User: The target is a polymerase beta nucleotidyltransferase domain-containing protein from Sulfurovum.

Target sequence: MKQTIQHIVRILESAKKQYEEEGIRIIGIFGSYARGTEDRYSDIDIAYIVDHTVFDQKFKGGFAKLLRLEEIKSELQQYLHRKVDLVPFNGGNDRLVQRMKQEMVYV

Starting minibinder: MTKFKKAMKENMGEYFSDEDIDMFIKALKKNPKKMIKALKRYMEHYGISPKSKKRVLKELKKLAKQ

Co-folded model of the target and the binder:
């Protein structure tokens, strides 16, 4: 059964506080799910920001951070029953960021 | 020092210490497919330049075949 954008937002809102306590701030959904053009093979594109003062204190070193980001992706996929792609909101690609802002469904 | 570790130090040293790289290599041997995907995603998330990403992945794939 196809998930609605409203259902996805509700799930992300319930998970948001936990991730923020670790220094990962879920911003919203963009891409095909935000536009309403998704199909059954589409990834849910989720934007996030890292609060490095918190995240770097909780996860020491690049290996621990790599593992935690992969865990978060897997947890979100489990909650949403769909493939998830986590994308940094301010990762230095201005064209991607502008597209994300234009279509973002904020959480 | 392996060529992969050298490539990581030169291109990812801001993010990965020598110990981080050693731990990654140990994890890679245990589960190569998972760890290749994890590093590719990490580099994408942190906006690593295409040039640096290519150099790291070249050496990663060689190491994973050993």
């Amino acid at each position: 059964m196809k998930q609605t954008i409203q259902h996805i937002v509700r799930i992300l809102e319930s998970a948001k506080k936990q991730y923020e306590e670790e220094g990962i701030r879920i911003i919203g959904i963009f891409g095909s799910y935000a536009r309403g053009t998704e199909d059954r093979y589409s990834d849910i594109d989720i934007a996030y920001i890292v609060d490095h003062t918190v995240f770097d204190q909780k996860f020491k070193g690049g290996f621990a951070k790599l593992l935690r980001l992969e865990e978060i992706k897997s947890e979100l996929q489990q909650y949403l029953h769909r493939k998830v792609d986590l994308v940094p909101f301010n990762g230095g690609n201005d064209r991607l960021v502008q597209r994300m802002k234009q279509e973002m469904v904020y959480v | 020092m392996t060529k992969f570790k050298k490539a990581m130090k030169e291109n990812m040293g801001e993010y990965f210490s020598d110990e981080d790289i050693d731990m990654f290599i140990k994890a890679l041997k245990k589960n190569p497919k998972k760890m290749i995907k994890a590093l590719k995603r990490y580099m994408e998330h942190y906006g690593i330049s295409p040039k640096s990403k290519k150099r790291v992945l070249k050496e990663l794939k060689k190491l994973a075949k050993q």

All structures and outcomes here are computed predictions, with no binding measurements behind them.

Rate the binder swaps F16Y and A38V together as positive, negative or null for affinity.

Reply: Strongly negative, by prediction. Binder F16 rests against target G62, F63 and L66, and binder A38 against target L66 and E70. The mutant has no reliable docking position. An added hydroxyl or a bulkier valine may crowd this largely oily patch. The start remains the baseline.

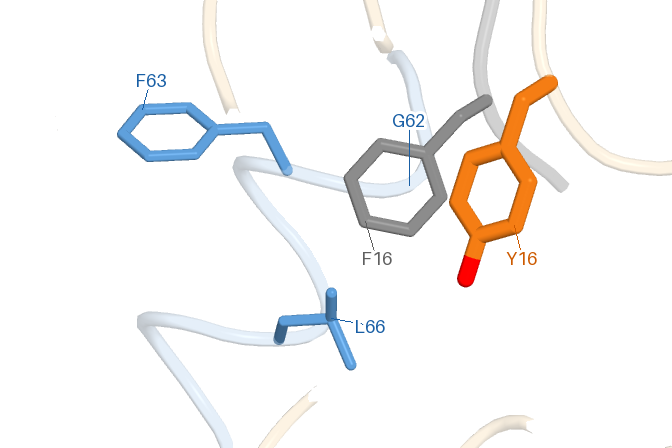
F16Y beside target G62, F63 and L66, with the old side chain gray, the new one orange and target residues blue. Dashes in these pictures mark polar contacts in a single prediction; the text counts only contacts that most of the models share.

User: Is the D20V, R41K mutant a stronger or weaker binder than the baseline?

Reply: Much weaker, as modelled, with its placement uncertain. Binder D20 hydrogen-bonds to the target backbone at G62 and F63, which valine's side chain cannot do. Binder R41 forms salt bridges with target E70 and D85; lysine keeps the charge but perhaps not the geometry.

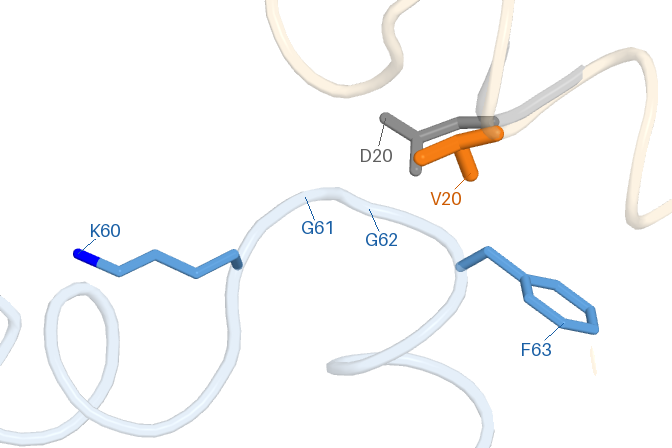
D20V overlaid on the baseline pose, near target G61, G62 and F63.

User: Pick the word for binding with D20Y and A27L: stronger or weaker?

Reply: Weaker, by a wide predicted margin. Binder D20 and A27 both touch target F63. No convincing complex forms, possibly because the larger replacements leave that ring too little room.

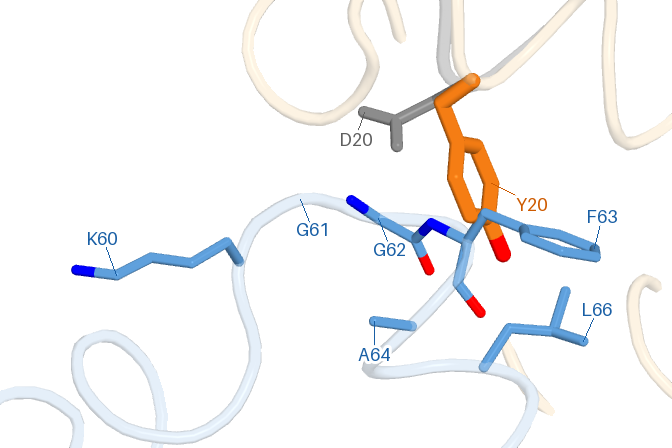
D20Y on the baseline pose, near target G62, F63 and A64.

User: Before I order F24E with A27Y, does the pair hurt binding?

Reply: Yes, predicted binding suffers badly, and no clear pose remains. Binder F24 covers target F63 and L66, so glutamate would put a charge against oily side chains. Tyrosine may also crowd target F63 where the small binder A27 fits.

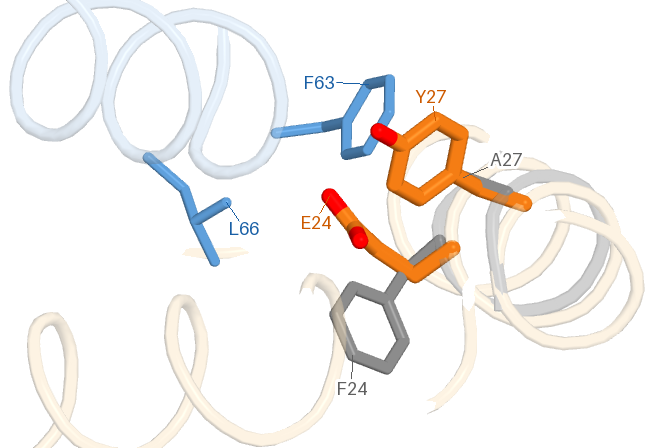
F24E and A27Y on the baseline pose, with target F63 and L66.

User: Is binding worse or better with R41N and Y46W?

Reply: Better, in the prediction. In the binder's third helix, N41 trades arginine's salt bridges for a hydrogen bond to target E70, removing a positive charge near target K73. Binder Y46 touches target H52, while the broader W46 also reaches target V50 and L69. Less repulsion, more buried surface or both could explain the gain. This mutant becomes the baseline.

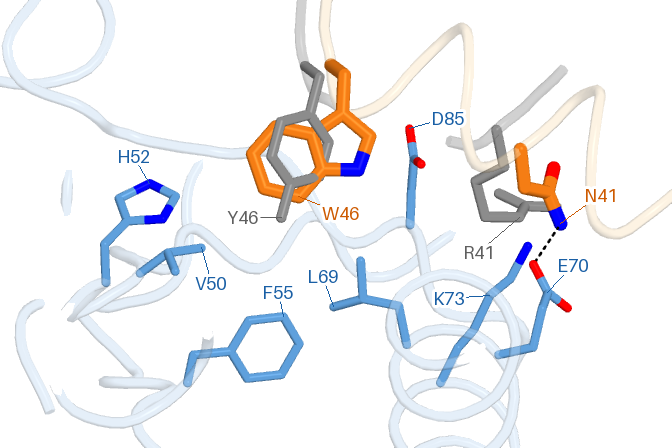
R41N and Y46W with target V50, H52, L69, E70, K73 and D85.

User: How do F16I and F24A rate for affinity: positive, negative or null?

Reply: Very negative, the prediction suggests. The binder loses aromatic rings that lie against target F63 and L66, and it no longer docks convincingly. Isoleucine and alanine probably leave that patch poorly covered.

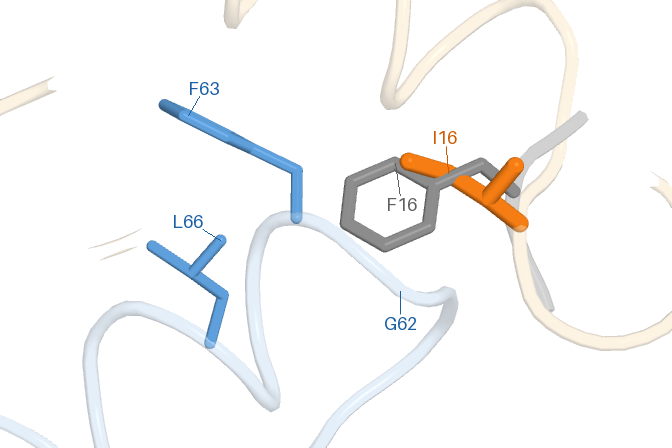
F16I on the baseline pose, beside target G62, F63 and L66.

User: Do A27I and N41S make a stronger or weaker binder?

Reply: A far weaker one, as computed, with no dependable pose. Branched isoleucine may be too large where binder A27 meets target F63, and serine may be too short to keep binder N41's hydrogen bond to target E70.

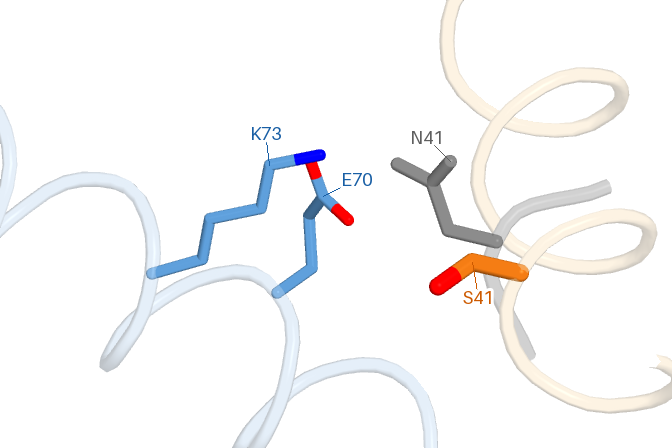
N41S near target E70 and K73.

User: Stronger or weaker: which describes F24I with M35E?

Reply: Weaker, and the predicted drop is large. Binder F24 loses the ring that meets target F63 and L66. Binder M35 only grazes target F63, L66 and L67, but glutamate would bring a charge into those nonpolar surroundings. Either could explain why the mutant's placement is unresolved.

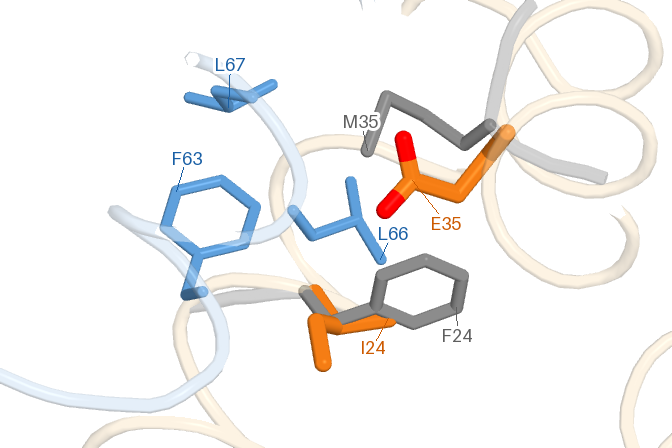
F24I and M35E on the baseline pose, near target F63, L66 and L67.

User: Before A27I with N41A goes on the order sheet, does it hurt binding?

Reply: Yes, binding is expected to suffer greatly, and no trustworthy complex emerges. Alanine cannot supply binder N41's hydrogen bond to target E70, and isoleucine may again crowd target F63. Neither swap is tested alone, so the blame stays unassigned.

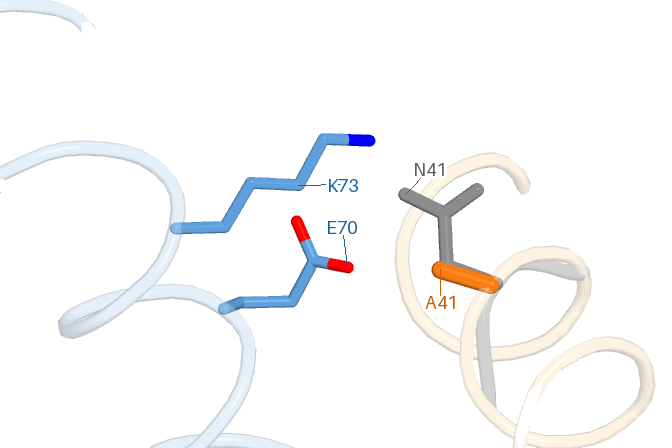
N41A on the baseline pose, near target E70 and K73.

User: With Y15H and H45D, is binding worse or better?

Reply: Far better, as modelled. Binder H45 leans on target P88; D45 keeps that contact, hydrogen-bonds to target Y48, touches V50 and makes a backbone hydrogen bond with H52. The short carboxylate appears well suited to the tyrosine's hydroxyl. Binder N41 now bonds to target L86's backbone and meets P88, and binder W46 gains a hydrogen bond to target H52.

Binder H15 keeps tyrosine's backbone bond to target G62, while binder D20 and Y42 lose touch with target G61 and L66, respectively. The new contacts cluster around binder D45, but Y15H may contribute too. Both swaps join the baseline.

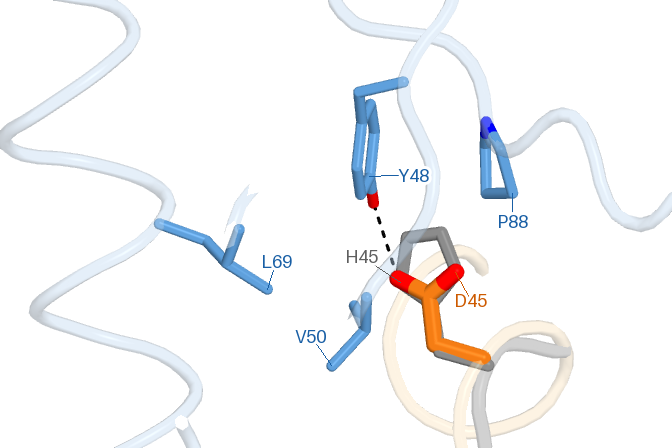
H45D with the old binder overlaid on the new pose, beside target Y48, V50 and P88.

User: Rate N31D with Y42F for affinity: positive, negative or null?

Reply: Null, most likely, going by the prediction. Binder loop position 31 makes no lasting target contact either way. Binder F42 keeps tyrosine's contacts with target G62 and K65 and adds L66, while binder F16 loses target F63. The hydroxyl seems dispensable, but neither swap is carried forward.

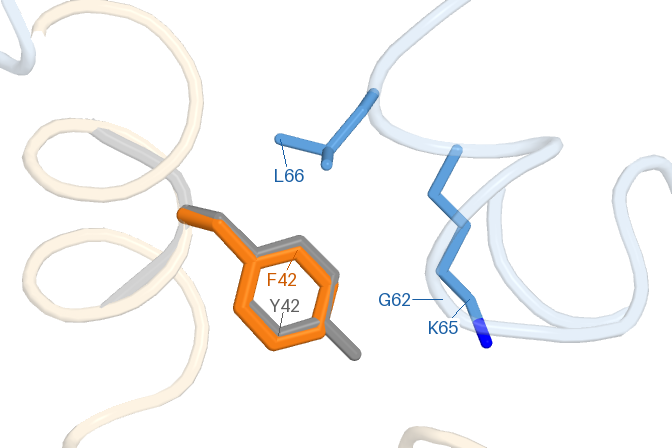
Y42F beside target G62, K65 and L66.

User: Is the H15L, D45Q mutant stronger or weaker than the baseline?

Reply: Much weaker in predicted binding. Binder L15 only brushes target G62, losing the backbone bond. Binder Q45 keeps target P88 but gives up Y48, V50 and H52, bonding instead to L86's backbone. Binder N41 shifts from that backbone to target E70, and binder K37 loses its salt bridge with target D85. Binder D20's regained contacts with target G61 and F63 apparently cannot compensate.

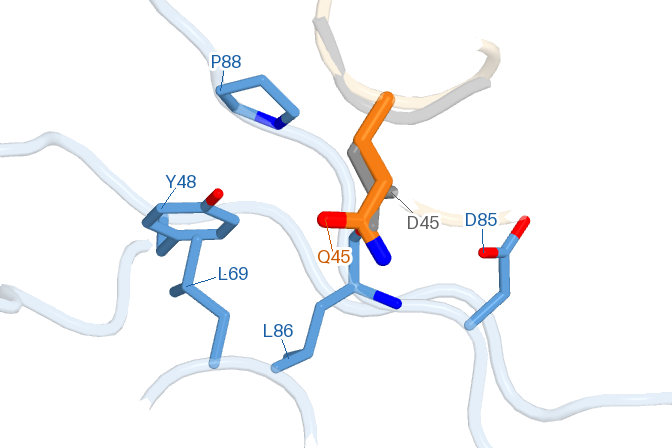
D45Q with the old binder on the new pose, near target Y48, L86 and P88.

User: Choose a word for L39Y with D45P: stronger or weaker?

Reply: Weaker, drastically so in the prediction, which yields no credible pose. Tyrosine may be too bulky where binder L39 meets target L66. Proline removes the carboxylate facing target Y48 and could distort the binder's third helix.

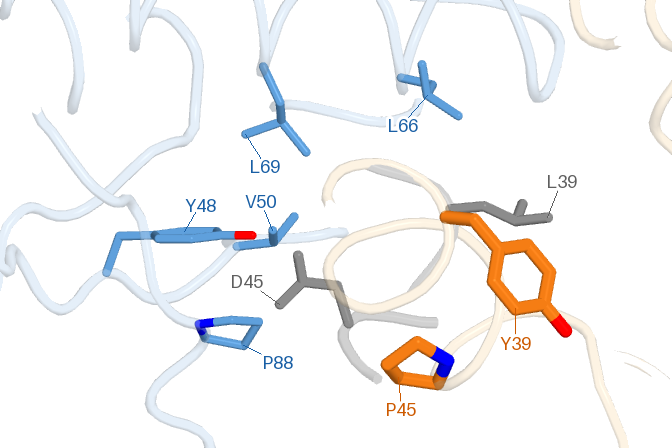
L39Y and D45P on the baseline pose, with target Y48, L66 and P88.

User: Before I order F16L with D45S, is binding harmed?

Reply: Yes, computed binding falls steeply, and the docking becomes uncertain. Leucine lacks the flat ring that binder F16 sets against target G62 and F63, while serine may not reach target Y48 as binder D45 does.

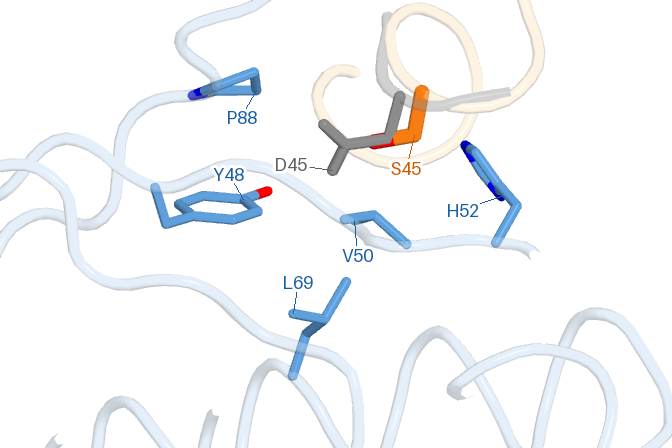
D45S on the baseline pose, near target Y48, V50 and H52.

User: Do H15T and N41T leave binding worse or better?

Reply: Far worse, by prediction, with no settled pose. Binder H15 bonds to target G62 through its backbone, so that contact alone doesn't explain a loss. Threonine's branching may strain both helices, or it may miss target L86's backbone, which binder N41 reaches.

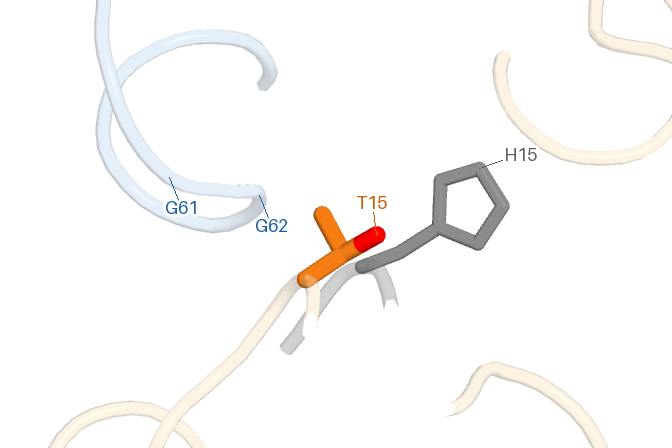
H15T on the baseline pose, beside target G61 and G62.

User: Positive, negative or null for affinity: F16Q with M35V?

Reply: Heavily negative, as modelled. Polar glutamine replaces the binder ring lying on target G62 and F63, and valine shortens a side chain that skims target F63 and L66. The mutant cannot be placed reliably, perhaps because its hydrophobic face is eroded.

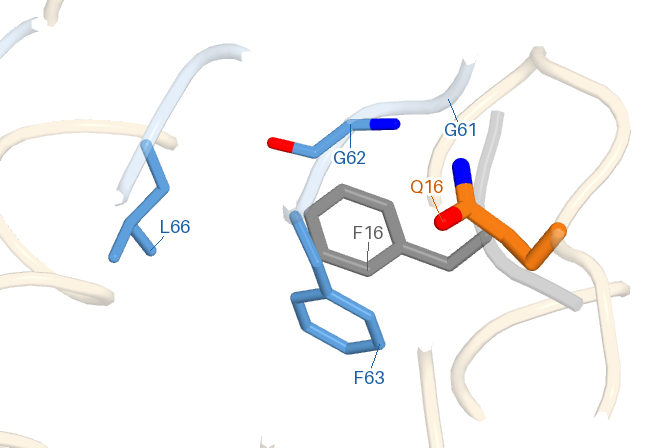
F16Q near target G62, F63 and L66.

User: Is F16Q with D20W a stronger or weaker binder than the baseline?

Reply: It is expected to be much weaker, and its position on the target is unclear. Besides losing the F16 ring, the binder trades D20's hydrogen bond to target G62's backbone for a large indole that may not fit beside target F63.

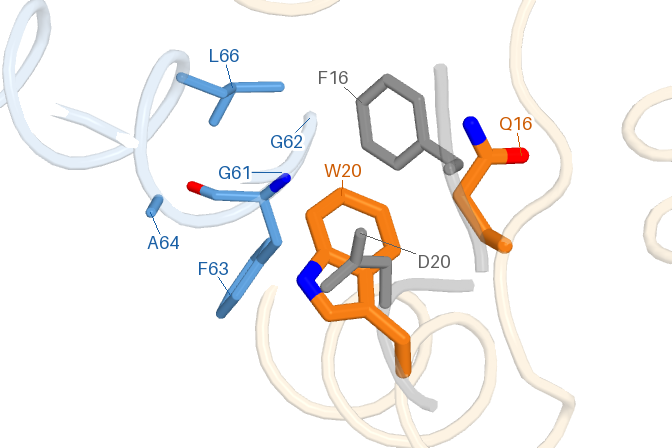
F16Q and D20W on the baseline pose, near target G62, F63 and L66.

User: Which word fits D20N with D45F: stronger or weaker?

Reply: Weaker, with a large predicted loss. Binder N20 keeps aspartate's contacts and adds a hydrogen bond to target F63's backbone. Binder F45 lies against target L69, L86 and P88, abandoning Y48, V50 and H52. Binder N41 also loses target P88, and binder W46 loses target V50 and its hydrogen bond to H52. This points toward D45F, though losing D20's charge may matter too.

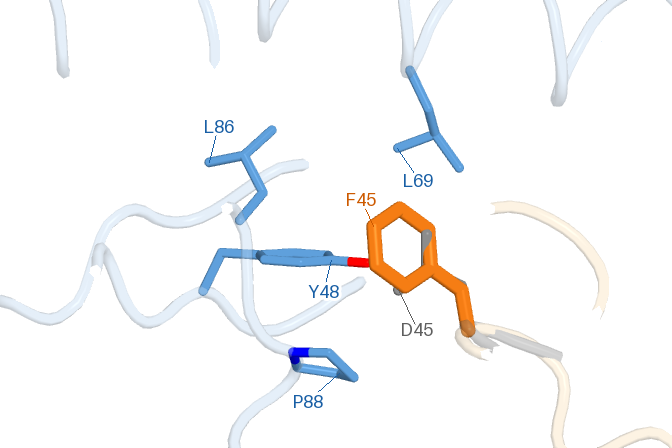
D45F with the old binder on the new pose, near target Y48, L69, L86 and P88.

User: Which design comes out best overall?

Reply: The baseline carrying Y15H, R41N, H45D and Y46W. It is predicted to bind far better than the start, with a confidently modelled interface.

Final sequence: MTKFKKAMKENMGEHFSDEDIDMFIKALKKNPKKMIKALKNYMEDWGISPKSKKRVLKELKKLAKQ

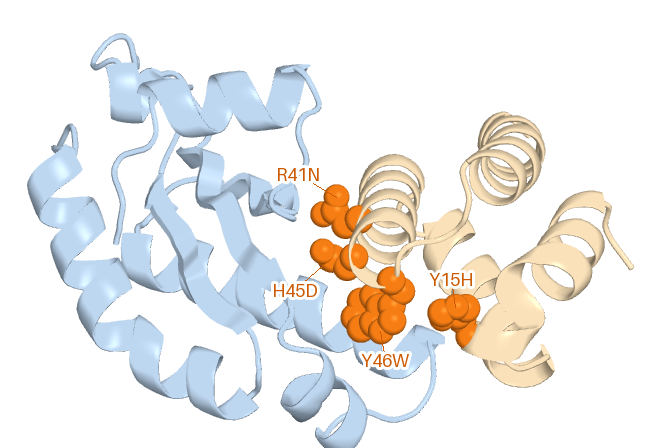
The whole final complex, with the target pale blue, the binder pale orange and the side chains changed from the start as orange spheres.

User: What does this target want from a binder?

Reply: The predictions favor a close hydrophobic fit around target F63 and L66: aromatic F16 and F24 on the binder, small A27 and A38, and nonpolar M23 and L39. Alongside, binder D20's side chain and H15's backbone hydrogen-bond to target G62.

On the binder's third helix, they favor short polar side chains, with N41 at target L86's backbone and D45 at target Y48. They also favor a broad ring, W46, against target V50, H52, F55 and L69, while either tyrosine or phenylalanine serves at binder position 42.

They disfavor mutants that add bulk or charge against the oily patch, replace binder F16 or F24, or give up the hydrogen bonds of binder D20, N41 or D45. Because every mutant pairs two swaps, each single-position preference remains an inference.